# Minibinder design review: bacterial acetyl/propionyl-CoA carboxylase, alpha subunit

Target sequence: MEKEGNKMIGSVLSPMPGIITEIFVQVGDKVNTEDELMILEAMKMENPIVAPVPGTVLEIKVAVQEHVQSDQVLVVIK

Starting binder: SAEEELRREIEEYIRLAYKYAEDEDDRESIEKPIEYYRENGMSPKNVYTLLRNLYYVWRRRARGEATGKAGEARRERRRRRLLRRLQQ

The predicted pose of the binder on its target:
Amino acid sequence: MEKEGNKMIGSVLSPMPGIITEIFVQVGDKVNTEDELMILEAMKMENPIVAPVPGTVLEIKVAVQEHVQSDQVLVVIK
Amino acid sequence: SAEEELRREIEEYIRLAYKYAEDEDDRESIEKPIEYYRENGMSPKNVYTLLRNLYYVWRRRARGEATGKAGEARRERRRRRLLRRLQQ
């Protein structure tokens, strides 16, 4: 039974507020744990966002140059 | 305790990230999340995530595992930096 109101398994969250400056993947890409998905610019530094689990990119919920908040869902991996 | 374990893992990833840092910019990338956390109250779990991600990317960089679009972008940026230095 699907849970209502919960994030899907494999949601990748932003660890802090910032701007997405590069996205290295697209929907349908297969990824492994530790694969770099995108760059979050925060604190005037490039902060890598990596896949926490292996799977296939189901959805990319952000765009390059988008401002994001802490704990915002960036990518869904299935 | 779970809090003590998380703190221990943060300290471990700090140590690992410093092991793979190649220059002062890398070292600043380790230090700034920690300072930001102190000043702004970021959760320890988010500090852990930032540090772990740095370690993963830098470990792969050190091993020459430059695969995929991310690896290609990193190689291209490095090539441009080297060419600029040679032209000076």
């Amino acid at each position: 039974m699907e849970k209502e109101g919960n994030k899907m398994i494999g949601s990748v969250l932003s660890p802090m507020p910032g701007i997405i400056t590069e996205i290295f993947v697209q929907v349908g890409d297969k990824v492994n744990t530790e694969d770099e998905l995108m760059i979050l610019e925060a604190m005037k530094m490039e902060n890598p966002i990596v896949a926490p689990v292996p799977g296939t990119v189901l959805e990319i919920k952000v765009a390059v140059q988008e401002h994001v908040q802490s704990d915002q869902v960036l990518v869904v991996i299935k | 305790s779970a809090e003590e374990e998380l703190r221990r893992e943060i300290e471990e990833y700090i140590r690992l990230a410093y092991k793979y840092a190649e220059d002062e910019d890398d070292r600043e990338s380790i230090e700034k999340p920690i300072e930001y956390y102190r000043e702004n109250g970021m959760s320890p779990k988010n500090v852990y995530t930032l540090l772990r991600n740095l370690y993963y990317v830098w470990r792969r960089r050190a091993r020459g595992e430059a695969t995929g679009k991310a690896g290609e972008a990193r190689r291209e940026r490095r090539r441009r930096r080297l060419l600029r230095r040679l032209q000076q």

All structures and outcomes here are computed predictions, untested by experiment.

## Round 1: N53V + R77Y

Binder N53, in helix 3, hydrogen-bonds to the backbone of target P48, while R77, in helix 4, forms a salt bridge with target E22. The pair is predicted to destabilize the complex greatly. V53 still touches target P48 and V50, and Y77 lies against target E46. Valine's inability to replace the hydrogen bond is a likely cost.

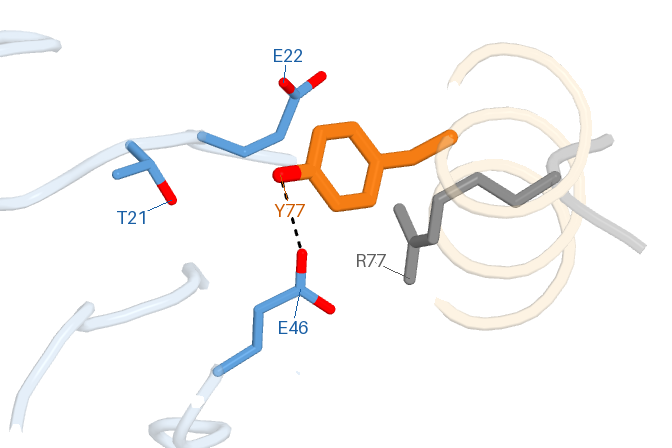
R77Y near target T21, E22 and E46, with the old binder overlaid on the new pose (old side chain gray, new orange, target blue). Only one of the repeated predictions is pictured each time, with dashes for its possible hydrogen bonds; a bond that most other predictions lack is treated as absent in the text.

## Round 2: P33A + R60K

Binder P33 rests on target M43; R60 bonds to the target's E34 backbone and pairs with its D35. Predicted affinity improves, making this the incumbent. A33 only grazes M43, K60 keeps the salt bridge, and binder M42 and N46 gain contacts with target P15 and D71, respectively. Removing proline may relax helix 2, though neither change is isolated.

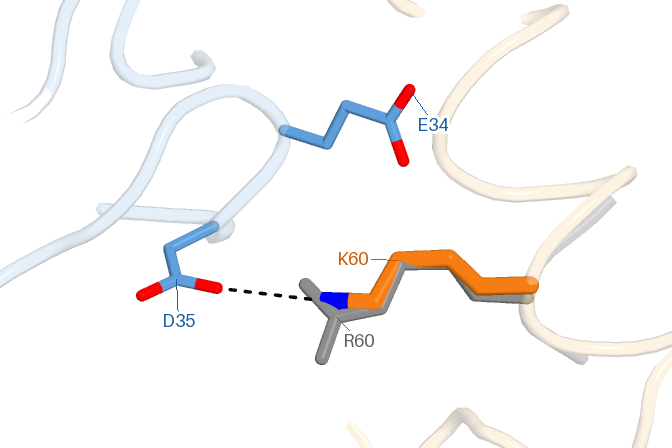
R60K beside target E34 and D35.

## Round 3: Y36V + N53M + L54R + K69V

Binder Y36 covers target M16 and M43, N53 and L54 meet target P48, and K69 skims target F24. Together the changes greatly weaken modelled binding. V36 loses M16 and M53 loses the backbone bond, apparently outweighing R54's new bond to target N47 and V69's contact with F24.

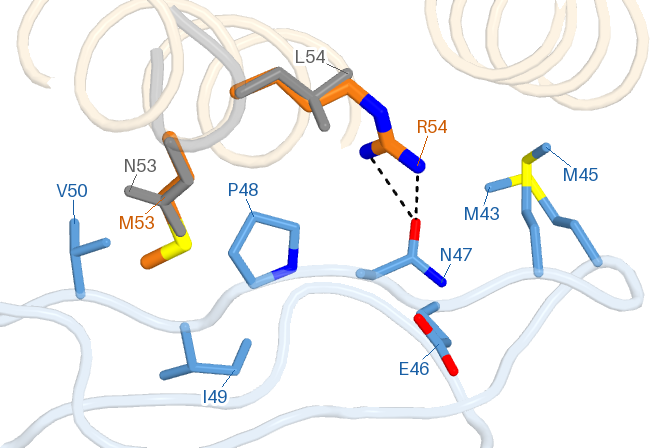
N53M + L54R among target M43 and M45 through V50.

## Round 4: N46I + N53D

Binder N46 hydrogen-bonds to target S70, D71 and the P15 backbone, and N53 to the target's P48 backbone. The computed complex is far less stable. Both replacements still touch the target, but those bonds vanish, plausibly because neither isoleucine nor charged aspartate has a side-chain donor.

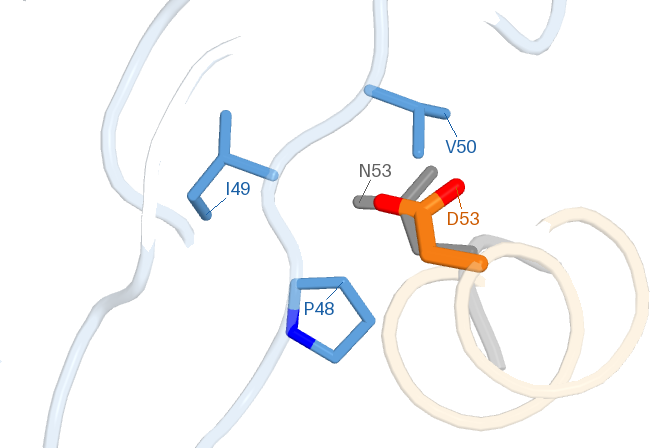
N53D beside target P48, I49 and V50.

## Round 5: V57Y + R81Y

Binder V57 sits on target P48, and R81 pairs with target E46. Expected affinity is badly compromised. Y57 also reaches target E36, Y81 loses the salt bridge, and target E34 gains both a partner in binder R63 and a like-charged neighbour in binder E65. The bulkier ring at 57 may shift the fit.

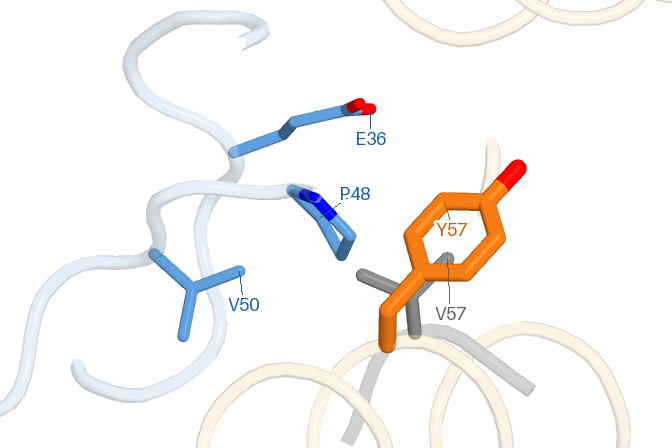
V57Y near target E36, P48 and V50.

## Round 6: M42L + K60R

Binder loop residue M42 spans target P15 and M16; K60 contacts target E34 and D35. These changes weaken predicted binding. R60 restores the E34 backbone bond, but L42 loses P15, suggesting that branched leucine lacks methionine's reach.

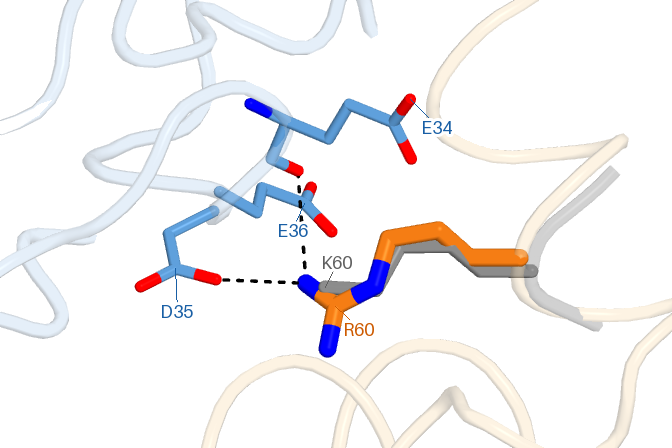
K60R beside target E34, D35 and E36.

## Round 7: E35R + P44L + Y56I + A70V

Binder E35 and P44 have no lasting target contact; Y56 touches target E34 and V50, and A70 target F24 and E36. The set stabilizes the modelled complex and is carried forward. I56 and V70 keep the same partners, R35 and L44 remain unengaged, and binder R52 pairs with target E34 while R81 loses its salt bridge. The contacts do not single out a cause.

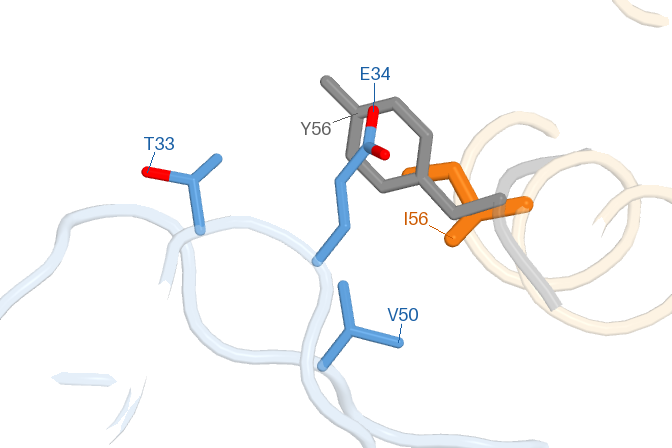
Y56I near target T33, E34 and V50.

## Round 8: M42A + R52E

Binder M42 lies across target P15 and M16, and R52 pairs with target E34. Predicted affinity falls. Neither replacement holds a contact: alanine is probably too short, and glutamate has the same charge as E34.

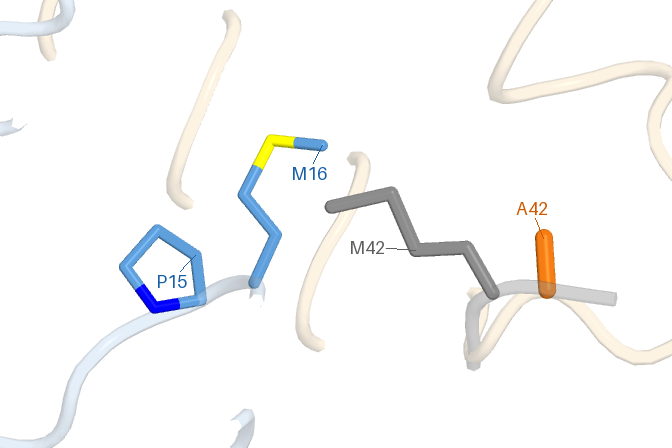
M42A beside target P15 and M16.

## Round 9: V47L + L54K + R74D + R79E

Binder L54 touches target M45 and P48, R74 pairs with target E36, and V47 and R79 lack stable contacts. Computed binding stays about the same, and the incumbent remains. K54 hydrogen-bonds to target N47, perhaps offsetting lost packing and the missing salt bridge; the other replacements make no lasting contact.

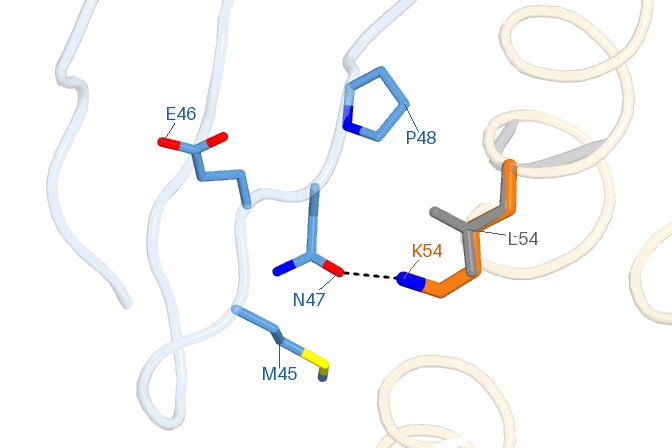
L54K among target M45, E46, N47 and P48.

## Round 10: N53M + K69L

Binder N53 and K69 bond to the backbones of target P48 and F24, respectively. The predicted outcome is a strongly destabilized complex. M53 spreads over target P48, I49 and V50, and L69 makes a backbone bond with target E36. Both original bonds disappear, as does binder N46's bond to target S70. Extra packing seems a poor substitute for asparagine's amide.

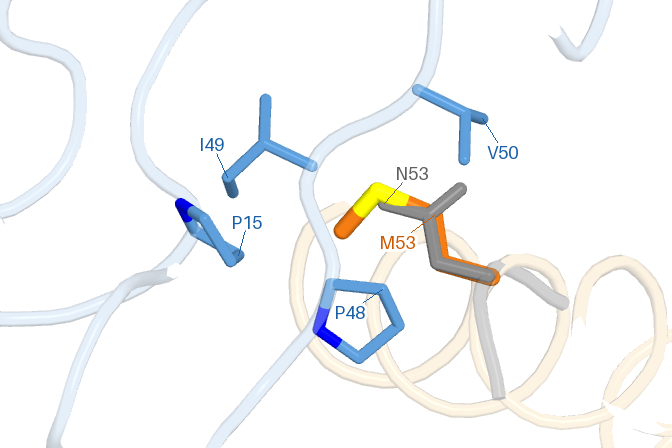
N53M near target P15, P48, I49 and V50.

## Round 11: A73V + R77L

In binder helix 4, A73 touches target F24, while R77 now pairs with target E22, E36 and E46. Modelled affinity improves, and this becomes the incumbent. V73 contacts both E22 and F24, L77 rests on E46, and binder R74 gains target I39 and a bond to the E46 backbone. Closer packing may outweigh the lost salt bridges.

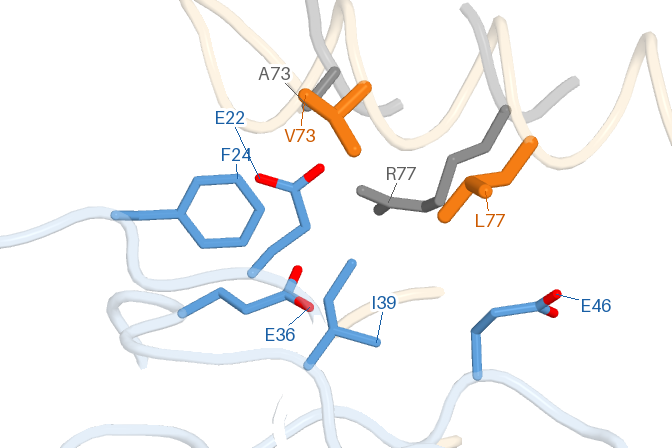
A73V + R77L among target E22, F24, E36, I39 and E46.

## Round 12: L54N + K60A

Binder L54 sits against target M45 and P48; K60 bonds to the target's E34 backbone and pairs with its D35. The changes are expected to weaken binding. N54 keeps only P48 and A60 disengages, so either loss could be responsible.

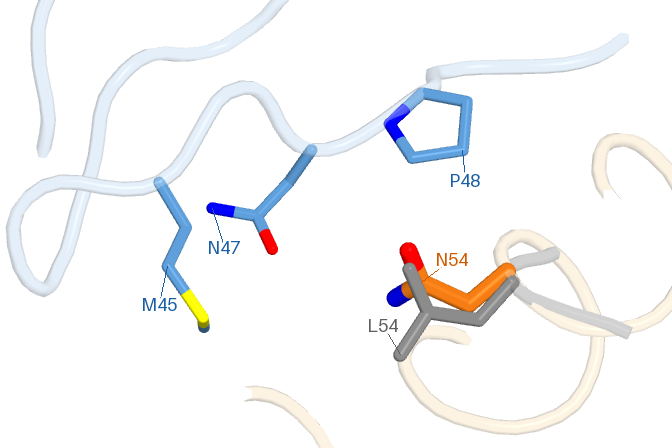
L54N near target M45, N47 and P48.

## Round 13: N46G + L77H

Binder N46 bonds to target P15, S70 and D71, and L77 touches target E46. The modelled complex loses stability. H77 adds a hydrogen bond to E46, but G46 merely brushes P15. Losing asparagine's network probably matters, and glycine may also loosen the helix.

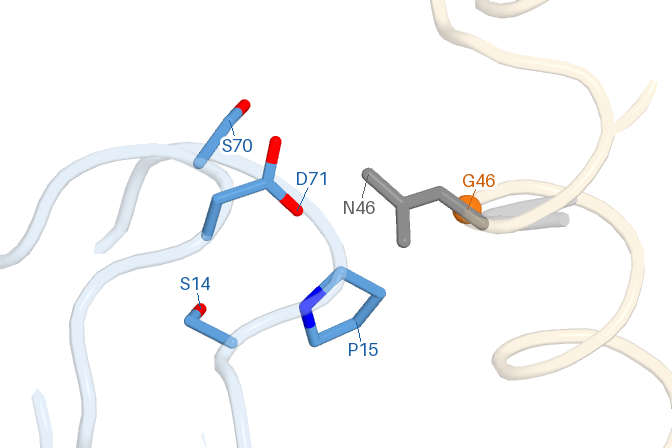
N46G among target S14, P15, S70 and D71.

## Round 14: K45R + I56Y

Binder K45 has no persistent partner, and I56 touches target E34. Predicted affinity is roughly conserved, so the incumbent stays. R45 remains unengaged, while Y56 adds target T33 and V50, suggesting that more contact here buys little.

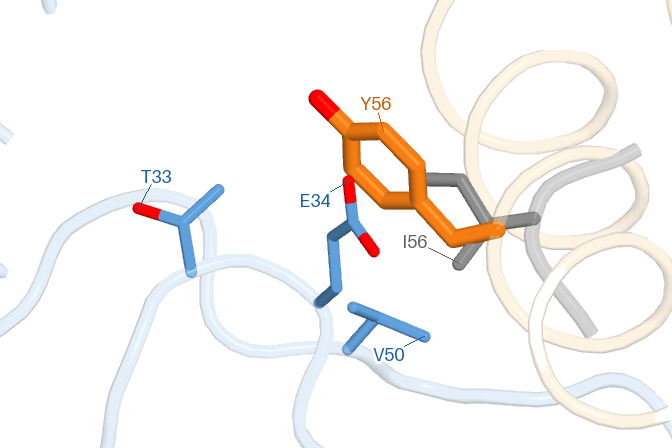
I56Y beside target T33, E34 and V50.

## Round 15: M42L + L77W

Binder M42 covers target P15 and M16, and L77 meets target E46. The pair sharply weakens computed binding. L42 again loses P15. W77 stays on E46, but binder R74 loses target I39 and its backbone bond, possibly displaced by the large ring.

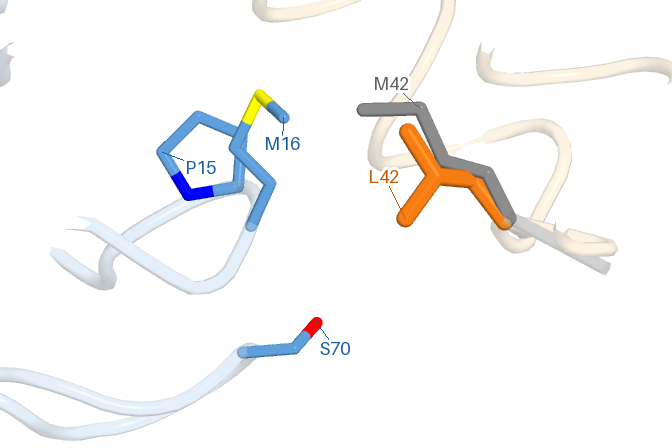
M42L near target P15, M16 and S70.

## Round 16: K45W + R74L

Binder K45 lacks a regular contact, whereas R74 engages target E36, I39 and E46. The changes destabilize the predicted complex. W45 finds target M1, and L74 scarcely reaches E36 or I39. R74D was tolerated in round 9, so the cost may lie in the contacts R74 has gained since, or in W45.

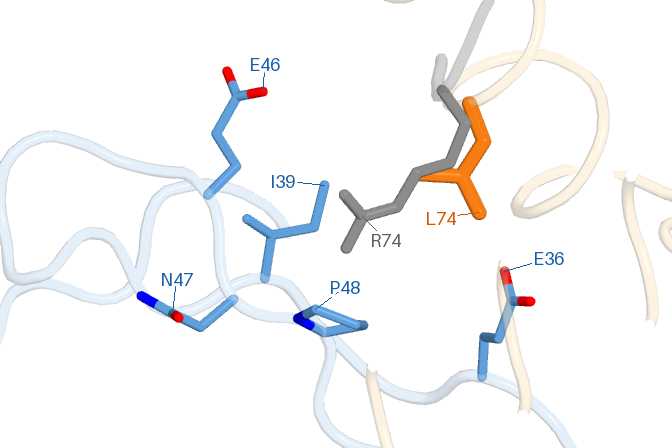
R74L among target E36, I39, E46, N47 and P48.

## Round 17: L54N + I56Y + K69D + V73S

Binder L54 touches target M45 and P48, I56 target E34, K69 target F24, and V73 target E22 and F24. Expected affinity drops steeply. Y56 adds target T33 and V50, but N54 loses M45, D69 disengages and S73 loses E22. Since Y56 was tolerated in round 14, the other changes are the likelier cause.

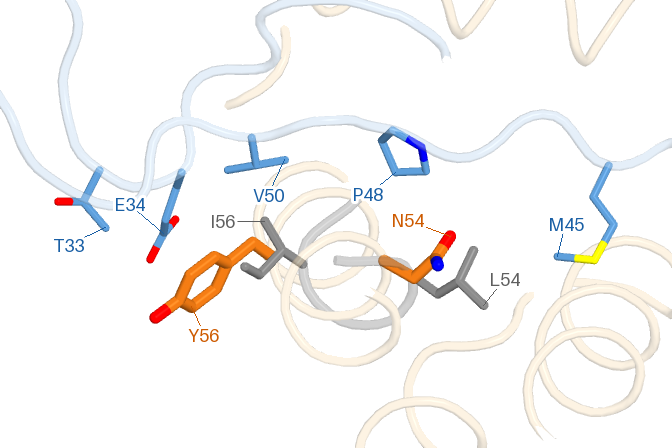
L54N + I56Y near target T33, E34, M45, P48 and V50.

## Final design: P33A + E35R + P44L + Y56I + R60K + A70V + A73V + R77L

The best design combines rounds 2, 7 and 11. It is predicted to bind far better than the start, with a confidently modelled interface.

Final binder: SAEEELRREIEEYIRLAYKYAEDEDDRESIEKAIRYYRENGMSLKNVYTLLRNLYIVWRKRARGEATGKVGEVRRELRRRRLLRRLQQ

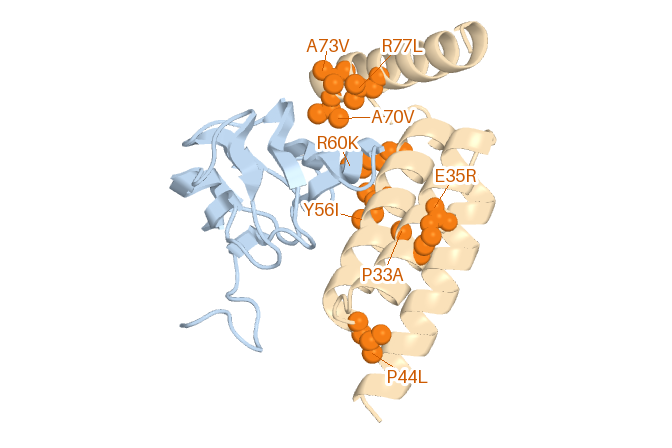
The final complex, with the target pale blue, the binder pale orange and changed side chains as orange spheres.

## What the predictions favor

Because changes always come in groups, preferences at single positions are inferences. The clearest is for asparagine at binder 46 and 53, hydrogen-bonding to the backbones of target P15 and P48. Every variant replacing either fares worse.

Around them, the predictions favor hydrophobic cover: binder Y36 and M42 over target M16, with methionine also reaching target P15, and binder L54 and V57 on target P48. Binder K32 and L50 also contact the target's methionines but are never varied. Medium aliphatic side chains suit binder 70, 73 and 77, facing target F24, E22 and E46. Binder 56 accepts isoleucine or tyrosine.

Basic residues at binder 52, 59, 60 and 74 complement the target's acidic E34 to E36 stretch, although not every salt bridge is needed. The predictions disfavor variants that shorten binder 42, put asparagine at 54, strip the side chain at 60, or place large aromatic rings at 57 or 77.